Biochemist: The target is bacterial dephospho-CoA kinase: MVKWENYREKLEYLKKCFEEKECLSADVEVRLLLPGDEGFQLDRNVPYLLVRYYLDGDNYRERKIELFEYYLDKDIKELMSFLTALVKEFIAEVEQTEYGGG

The starting minibinder is: SEIARKAEEALRDLRQIARRIAMYRIELPMLWQLLRLVDRILAGMGPGPEYEMFENLQKRVRRKIVKVERMIVALERRYKATAERRERLIAQ

Folding the sequences together gives this model.
């Protein structure tokens, strides 16, 4: 298993992109968590994208998208596009579940 | 340093919270405008499938307004708490 530290520079760039520039909607909060960050929740050293869709106040649905080596080996633009698509897929699933398709 | 890194993370949190509040504050008057339009459409319409469609839209818009108002309150509270935590970190 390749250690996540080998991708630190790429991971820090992704963190800034999702936390500072990427804004999919006001209902959605996206964070990238590295092992050792405040609020890191896995019992293994795998970075992940934490996606929360807020339904009301502090009521939300969440998904952790683990960033394994084969994701991190992608070109940065390709990786951003891929991760954004996964986040949008989760948002659509929550909206279908909570608000229905019709 | 660890304290400096935590303070920087808190600052990024504050920026994200502020951005979400700003987005909700832009959305809220648009939702009220939509609600007023839907109310006018319903007032001029007799019962039927089209009426039910707009009535369902009216209910969804009203629920979204309530959600947006509640989210702004919650996010302003989080902003204040996060700002206070960052100030404590900087003071160390």
């Amino acid at each position: 298993m390749v250690k996540w530290e080998n991708y630190r520079e790429k991971l820090e760039y992704l963190k800034k992109c999702f936390e500072e520039k990427e804004c999919l909607s006001a209902d959605v909060e996206v964070r990238l968590l590295l092992p050792g960050d405040e609020g890191f929740q896995l019992d293994r050293n795998v970075p992940y994208l934490l996606v929360r869709y807020y339904l009301d106040g502090d009521n939300y649905r969440e998904r952790k998208i683990e960033l394994f080596e084969y994701y991190l080996d992608k070109d940065i633009k390709e990786l951003m596009s891929f991760l954004t698509a996964l986040v949008k897929e989760f948002i659509a699933e929550v909206e279908q579940t909570e608000y229905g398709g019709g | 340093s660890e304290i400096a890194r935590k303070a920087e993370e808190a600052l990024r949190d504050l920026r994200q919270i502020a951005r979400r509040i700003a987005m909700y504050r832009i959305e809220l008057p648009m939702l009220w405008q939509l609600l007023r339009l839907v109310d006018r459409i319903l007032a001029g319409m007799g019962p039927g499938p089209e009426y039910e469609m707009f009535e369902n839209l009216q209910k969804r818009v009203r629920r979204k307004i309530v959600k947006v108002e509640r989210m702004i309150v919650a996010l302003e509270r989080r902003y204040k708490a996060t700002a206070e935590r960052r100030e404590r970190l900087i003071a160390q």

Structural biologist: Every structure and outcome here is computed rather than measured.

Biochemist: Is the binder variant R12Y+R20N predicted to bind more strongly?

Structural biologist: No, it is predicted to bind far more weakly. Y12 loses the salt bridge to target E19, and N20 still touches target A26 but loses its backbone hydrogen bond and the packing against target Y54. Either mutation could be responsible.

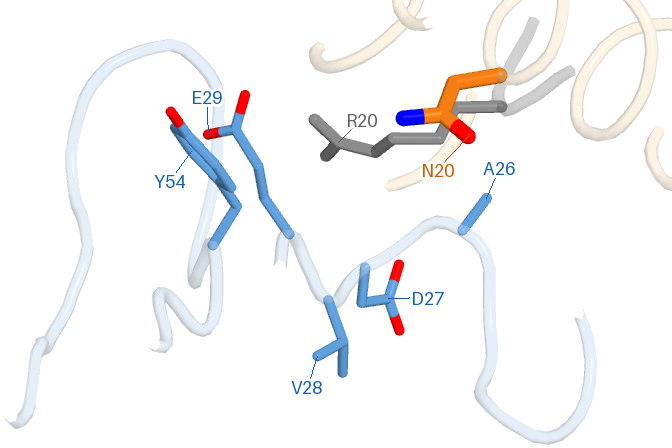
R20N near target A26, E29 and Y54, with the old side chain gray, the new one orange and target residues blue. Each close-up shows one of several predicted models, with close polar atoms joined by dashes; a bond that most other predictions lack is treated as absent in the text.

Biochemist: Evaluate Y24L+K64E: better binder, worse, or equivalent?

Structural biologist: Much worse, by prediction, with no reliable placement on the target. Binder Y24 hydrogen-bonds to target A26 and D27, and binder K64 pairs with D27. Leucine lacks the hydroxyl, and glutamate may repel that aspartate.

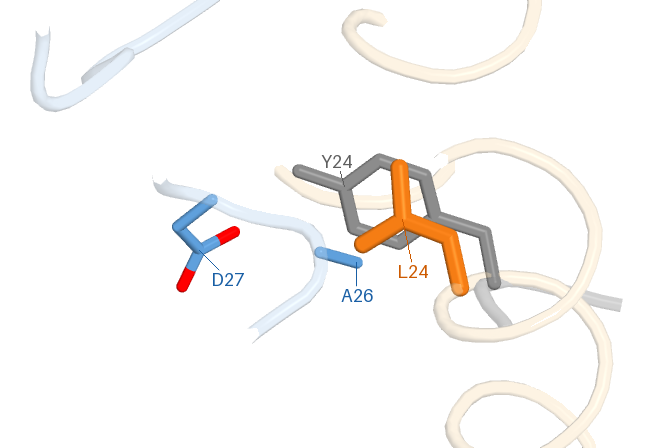
Y24L near target A26 and D27, with the variant laid onto the earlier pose.

Biochemist: Estimate whether M71F improves, impairs, or maintains binding.

Structural biologist: It likely impairs it, with a large predicted loss. Binder M71 rests against target Y54, D56 and G57. A rigid ring may not fit where flexible methionine does, though the variant's position is too uncertain to tell.

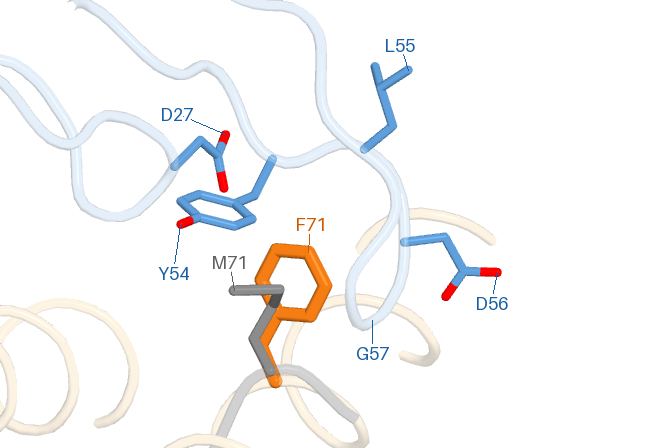
M71F beside target Y54, D56 and G57.

Biochemist: Does A74Y impair binding?

Structural biologist: No, it improves predicted binding and becomes the current lead. On the binder's second helix, alanine reaches only target G57, whereas tyrosine also covers Y54 and D58. The broader packing over this strand and loop probably explains the gain.

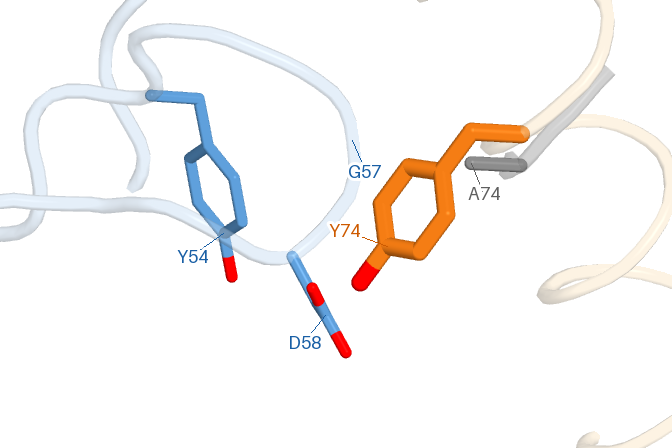
A74Y beside target Y54, G57 and D58.

Biochemist: On that lead, is R20L+M23W predicted to bind more strongly?

Structural biologist: No, far more weakly, and the prediction settles on no clear arrangement. In the lead, R20 bonds to the target's A26 backbone and pairs with E29, while M23 lies against target C23, S25 and A26. Leucine cannot supply those polar contacts, and tryptophan may crowd the loop.

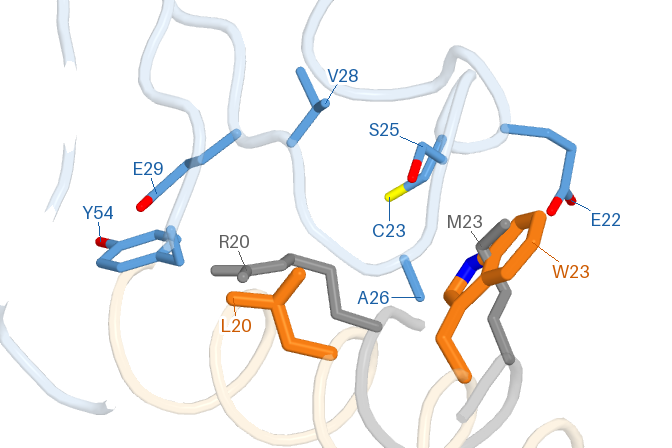
R20L+M23W near target C23, S25, A26 and E29.

Biochemist: Is R5L+Q16Y better, worse, or equivalent?

Structural biologist: Much worse in the prediction. L5 gives up the salt bridge to target D37. Y16 keeps a hydrogen bond to the target's V30 backbone and adds contacts with C23, V28 and E29, so the contacts alone don't clearly explain so large a drop.

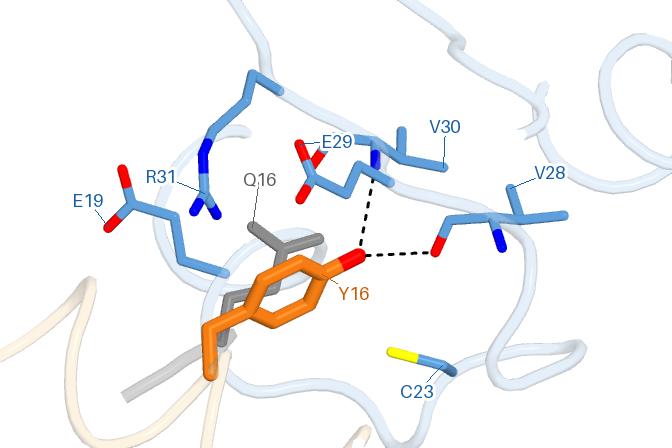
Q16Y near target C23, V28, E29 and V30.

Biochemist: Would you expect R78L to improve, impair, or maintain binding?

Structural biologist: I expect it to impair binding severely. Binder R78 pairs with target E29 and hydrogen-bonds to Y54, while leucine finds no lasting contact. The binder shifts and its R20 also loses E29, suggesting that R78 helps hold the helices in position.

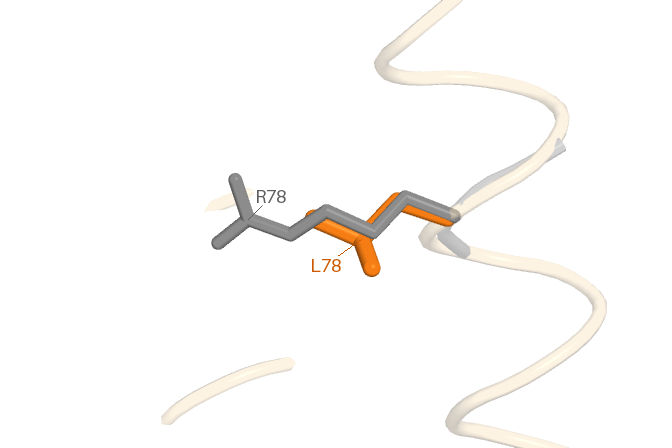
R78L, with the old binder laid onto the new pose.

Biochemist: Does Y74L impair binding?

Structural biologist: Yes, predicted binding falls sharply. Leucine touches only target G57, as alanine does, and binder M71 loses contact with target D56. Hydrophobicity alone seems insufficient here without the tyrosine's reach and flat face.

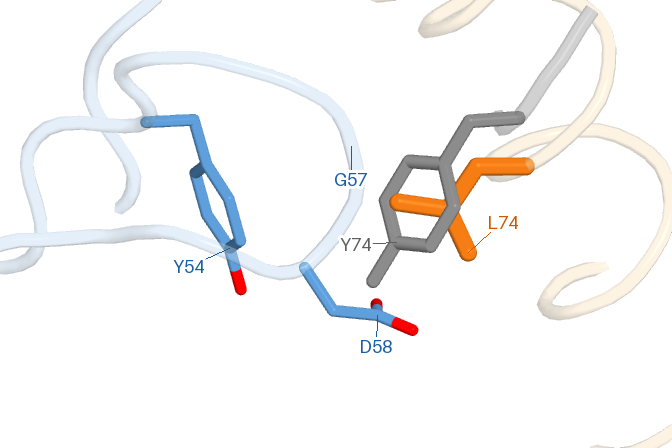
Y74L beside target Y54, G57 and D58.

Biochemist: Is R20K+K67F predicted to bind more strongly?

Structural biologist: No, far more weakly, with no dependable modelled complex. Binder K67 pairs with target D27, bonds to the Y54 backbone and leans on L55. Phenylalanine cannot make those polar contacts, but this step doesn't separate its effect from that of R20K.

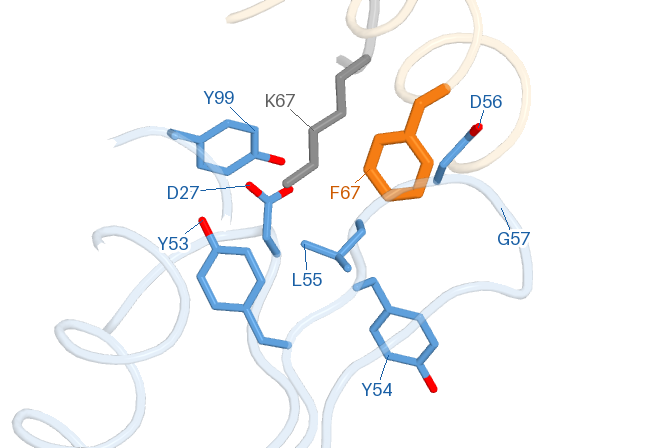
K67F near target D27, Y54 and L55.

Biochemist: Evaluate R20K alone: better, worse, or equivalent?

Structural biologist: A worse binder, as modelled. Lysine bonds to the backbone of target A26 and V28 but loses the E29 salt bridge and Y54 packing. Charge is conserved, so arginine's longer reach and broad guanidinium group probably matter.

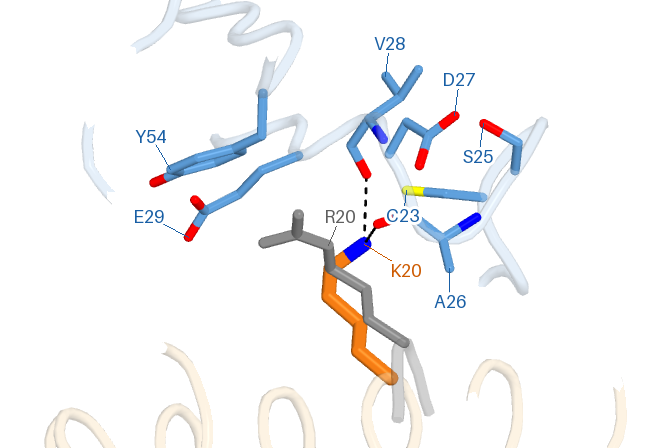
R20K near target A26, V28, E29 and Y54.

Biochemist: Estimate whether R19S+R20I improves, impairs, or maintains binding.

Structural biologist: It is predicted to impair binding greatly, leaving the docking unresolved. Binder R19 normally bonds to the backbone of target E19 and E20. Serine is probably too short for that, and isoleucine cannot replace the polar contacts of binder R20.

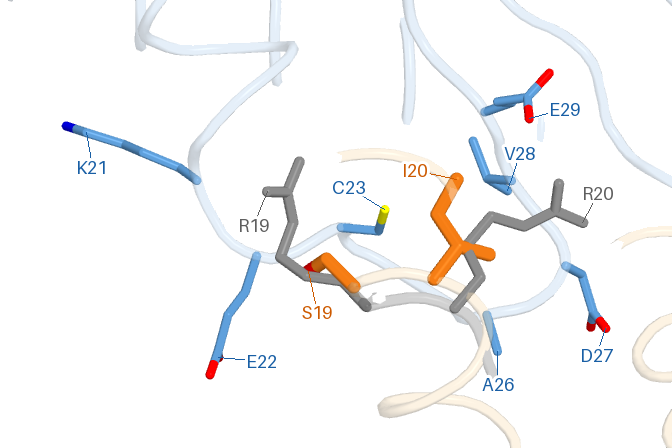
R19S+R20I near target K21, A26 and E29, with the variant laid onto the earlier pose.

Biochemist: Does R12K+M71W impair binding?

Structural biologist: Yes, heavily in the prediction, and no trustworthy geometry emerges. In the lead, R12 pairs with target E20 and M71 nestles against target Y54, D56 and G57. Crowding by tryptophan would fit the M71F result, though R12K may contribute.

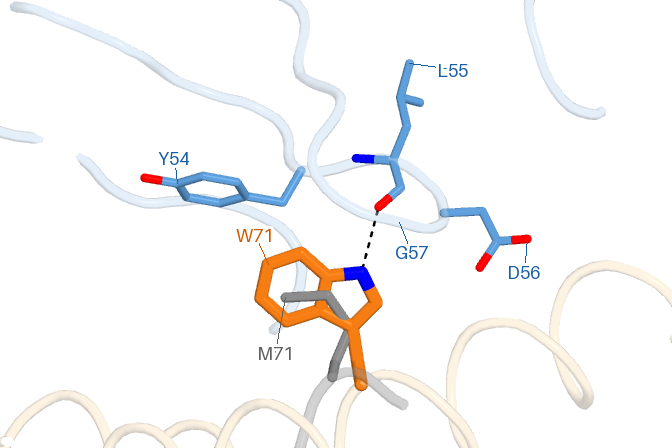
M71W beside target Y54, L55, D56 and G57.

Biochemist: Is K67F alone predicted to bind more strongly?

Structural biologist: No, predicted binding is far weaker, and the binder cannot be placed with confidence. This mutation is therefore damaging even without R20K, plausibly because it removes the amino group linking target D27 and the Y54 backbone.

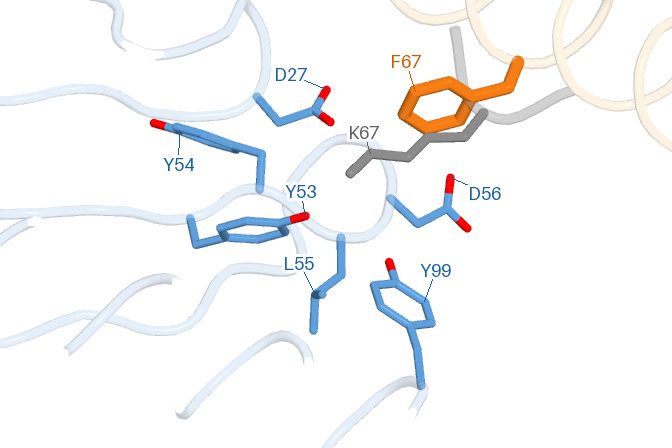
K67F among target D27, Y53, Y54 and L55.

Biochemist: Is E9D+K64Y better, worse, or equivalent?

Structural biologist: About equivalent by prediction, so the lead stays. D9 gains a salt bridge to target K15 but sits near the like-charged D37. Y64 trades the salt bridge to target D27 for a hydrogen bond and packing. Gains and losses may cancel.

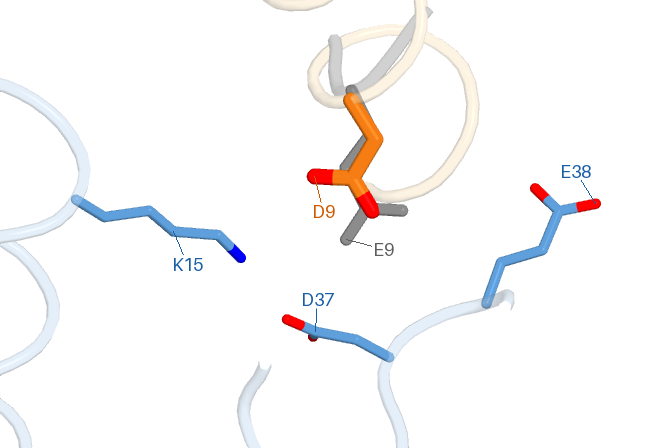
E9D near target K15, D37 and E38.

Biochemist: Should Y24K improve, impair, or maintain binding?

Structural biologist: The prediction has it badly impairing binding, with no definite binding mode. Binder Y24 both lies against and hydrogen-bonds to target A26 and D27. A positive charge looks attractive beside an aspartate, but apparently cannot replace the ring and hydroxyl.

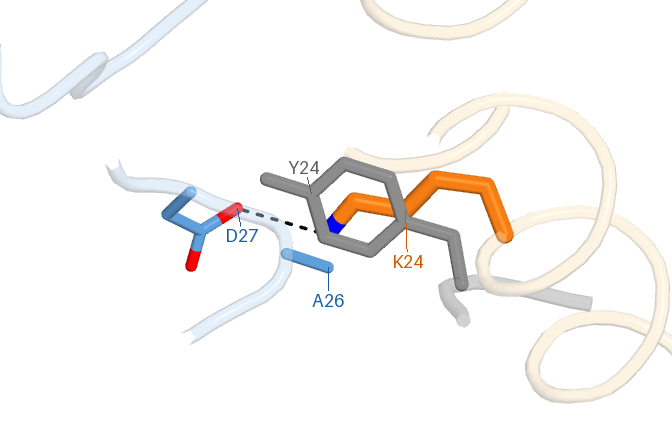
Y24K beside target A26 and D27.

Biochemist: Does K67R impair binding?

Structural biologist: Yes, modelled binding is impaired. Arginine merely grazes target L55, D56 and Y99, losing lysine's bonds to D27 and Y54. Binder K64 also loses its salt bridge to D27, and binder Y24 its bond to that residue's backbone. The site seems to suit lysine's compact tip.

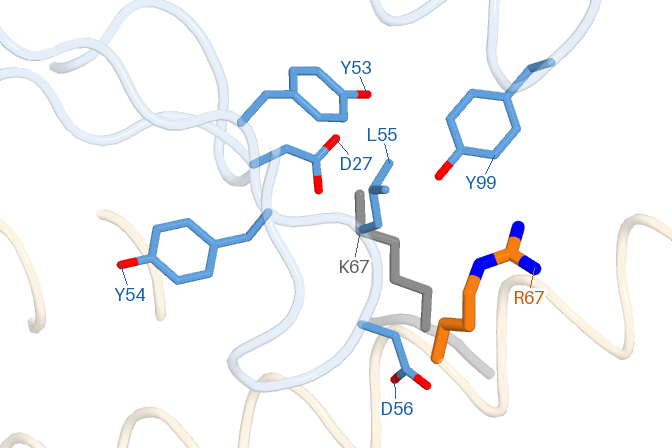
K67R near target D27, Y54, L55, D56 and Y99.

Biochemist: Is Y24L by itself predicted to bind more strongly?

Structural biologist: No, far more weakly, and its predicted placement is uncertain. The loss thus occurs without K64E. With both leucine and lysine faring poorly, I infer that the target's A26 and D27 favor tyrosine's combination of packing and hydrogen bonding.

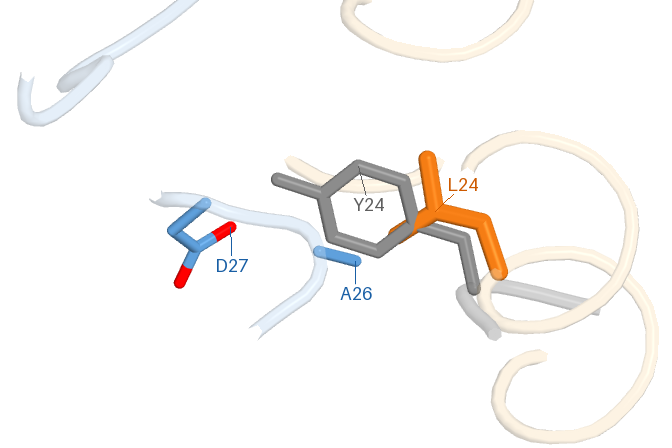
Y24L beside target A26 and D27.

Biochemist: Evaluate Q16M+K64R: better, worse, or equivalent?

Structural biologist: A better binder by prediction, and the new lead. M16 exchanges a hydrogen bond to the target's V30 backbone for packing against E19 and E29. R64 keeps the salt bridge to target D27, and binder R19 gains contact with target K21. Neither mutation can be credited alone.

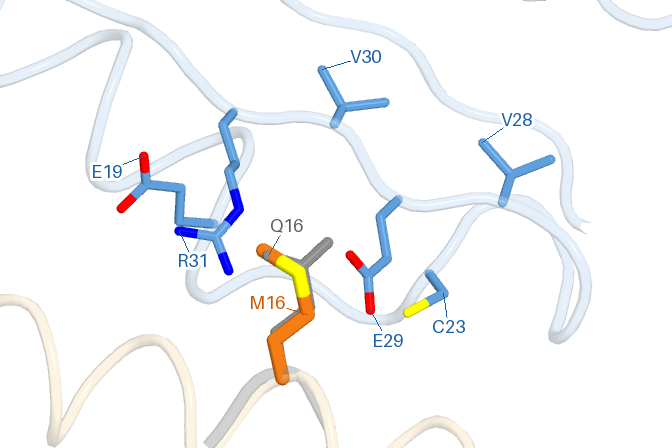
Q16M near target E19, E29 and V30.

Biochemist: Which design is best overall?

Structural biologist: Q16M+K64R+A74Y, which is predicted to bind far better than the start: SEIARKAEEALRDLRMIARRIAMYRIELPMLWQLLRLVDRILAGMGPGPEYEMFENLQKRVRRRIVKVERMIVYLERRYKATAERRERLIAQ

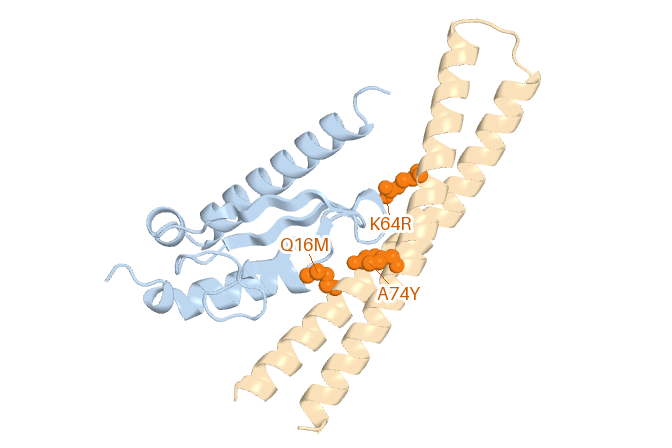
The final complex, with the target pale blue, the binder pale orange and side chains that differ from the start as orange spheres.

Biochemist: What does this target want from a binder?

Structural biologist: The predictions favor well-fitted polar groups around target D27, E29 and the nearby backbone. On the binder, that means arginine at 20 and 78, lysine at 67 and tyrosine at 24. Against the target's Y54 to D58 stretch, they favor flexible methionine at 71 and a broad tyrosine at 74. Methionine at 16 with arginine at 64 helps as a pair, and position 64 seems more tolerant, since tyrosine there also engages D27 without a net loss when accompanied by E9D.

They argue against hydrophobic replacements for the polar anchors, lysine at 24, aromatic rings at 71 and smaller side chains at 74. Even exchanging lysine and arginine at 20 or 67 costs predicted binding, so shape appears to matter as well as charge.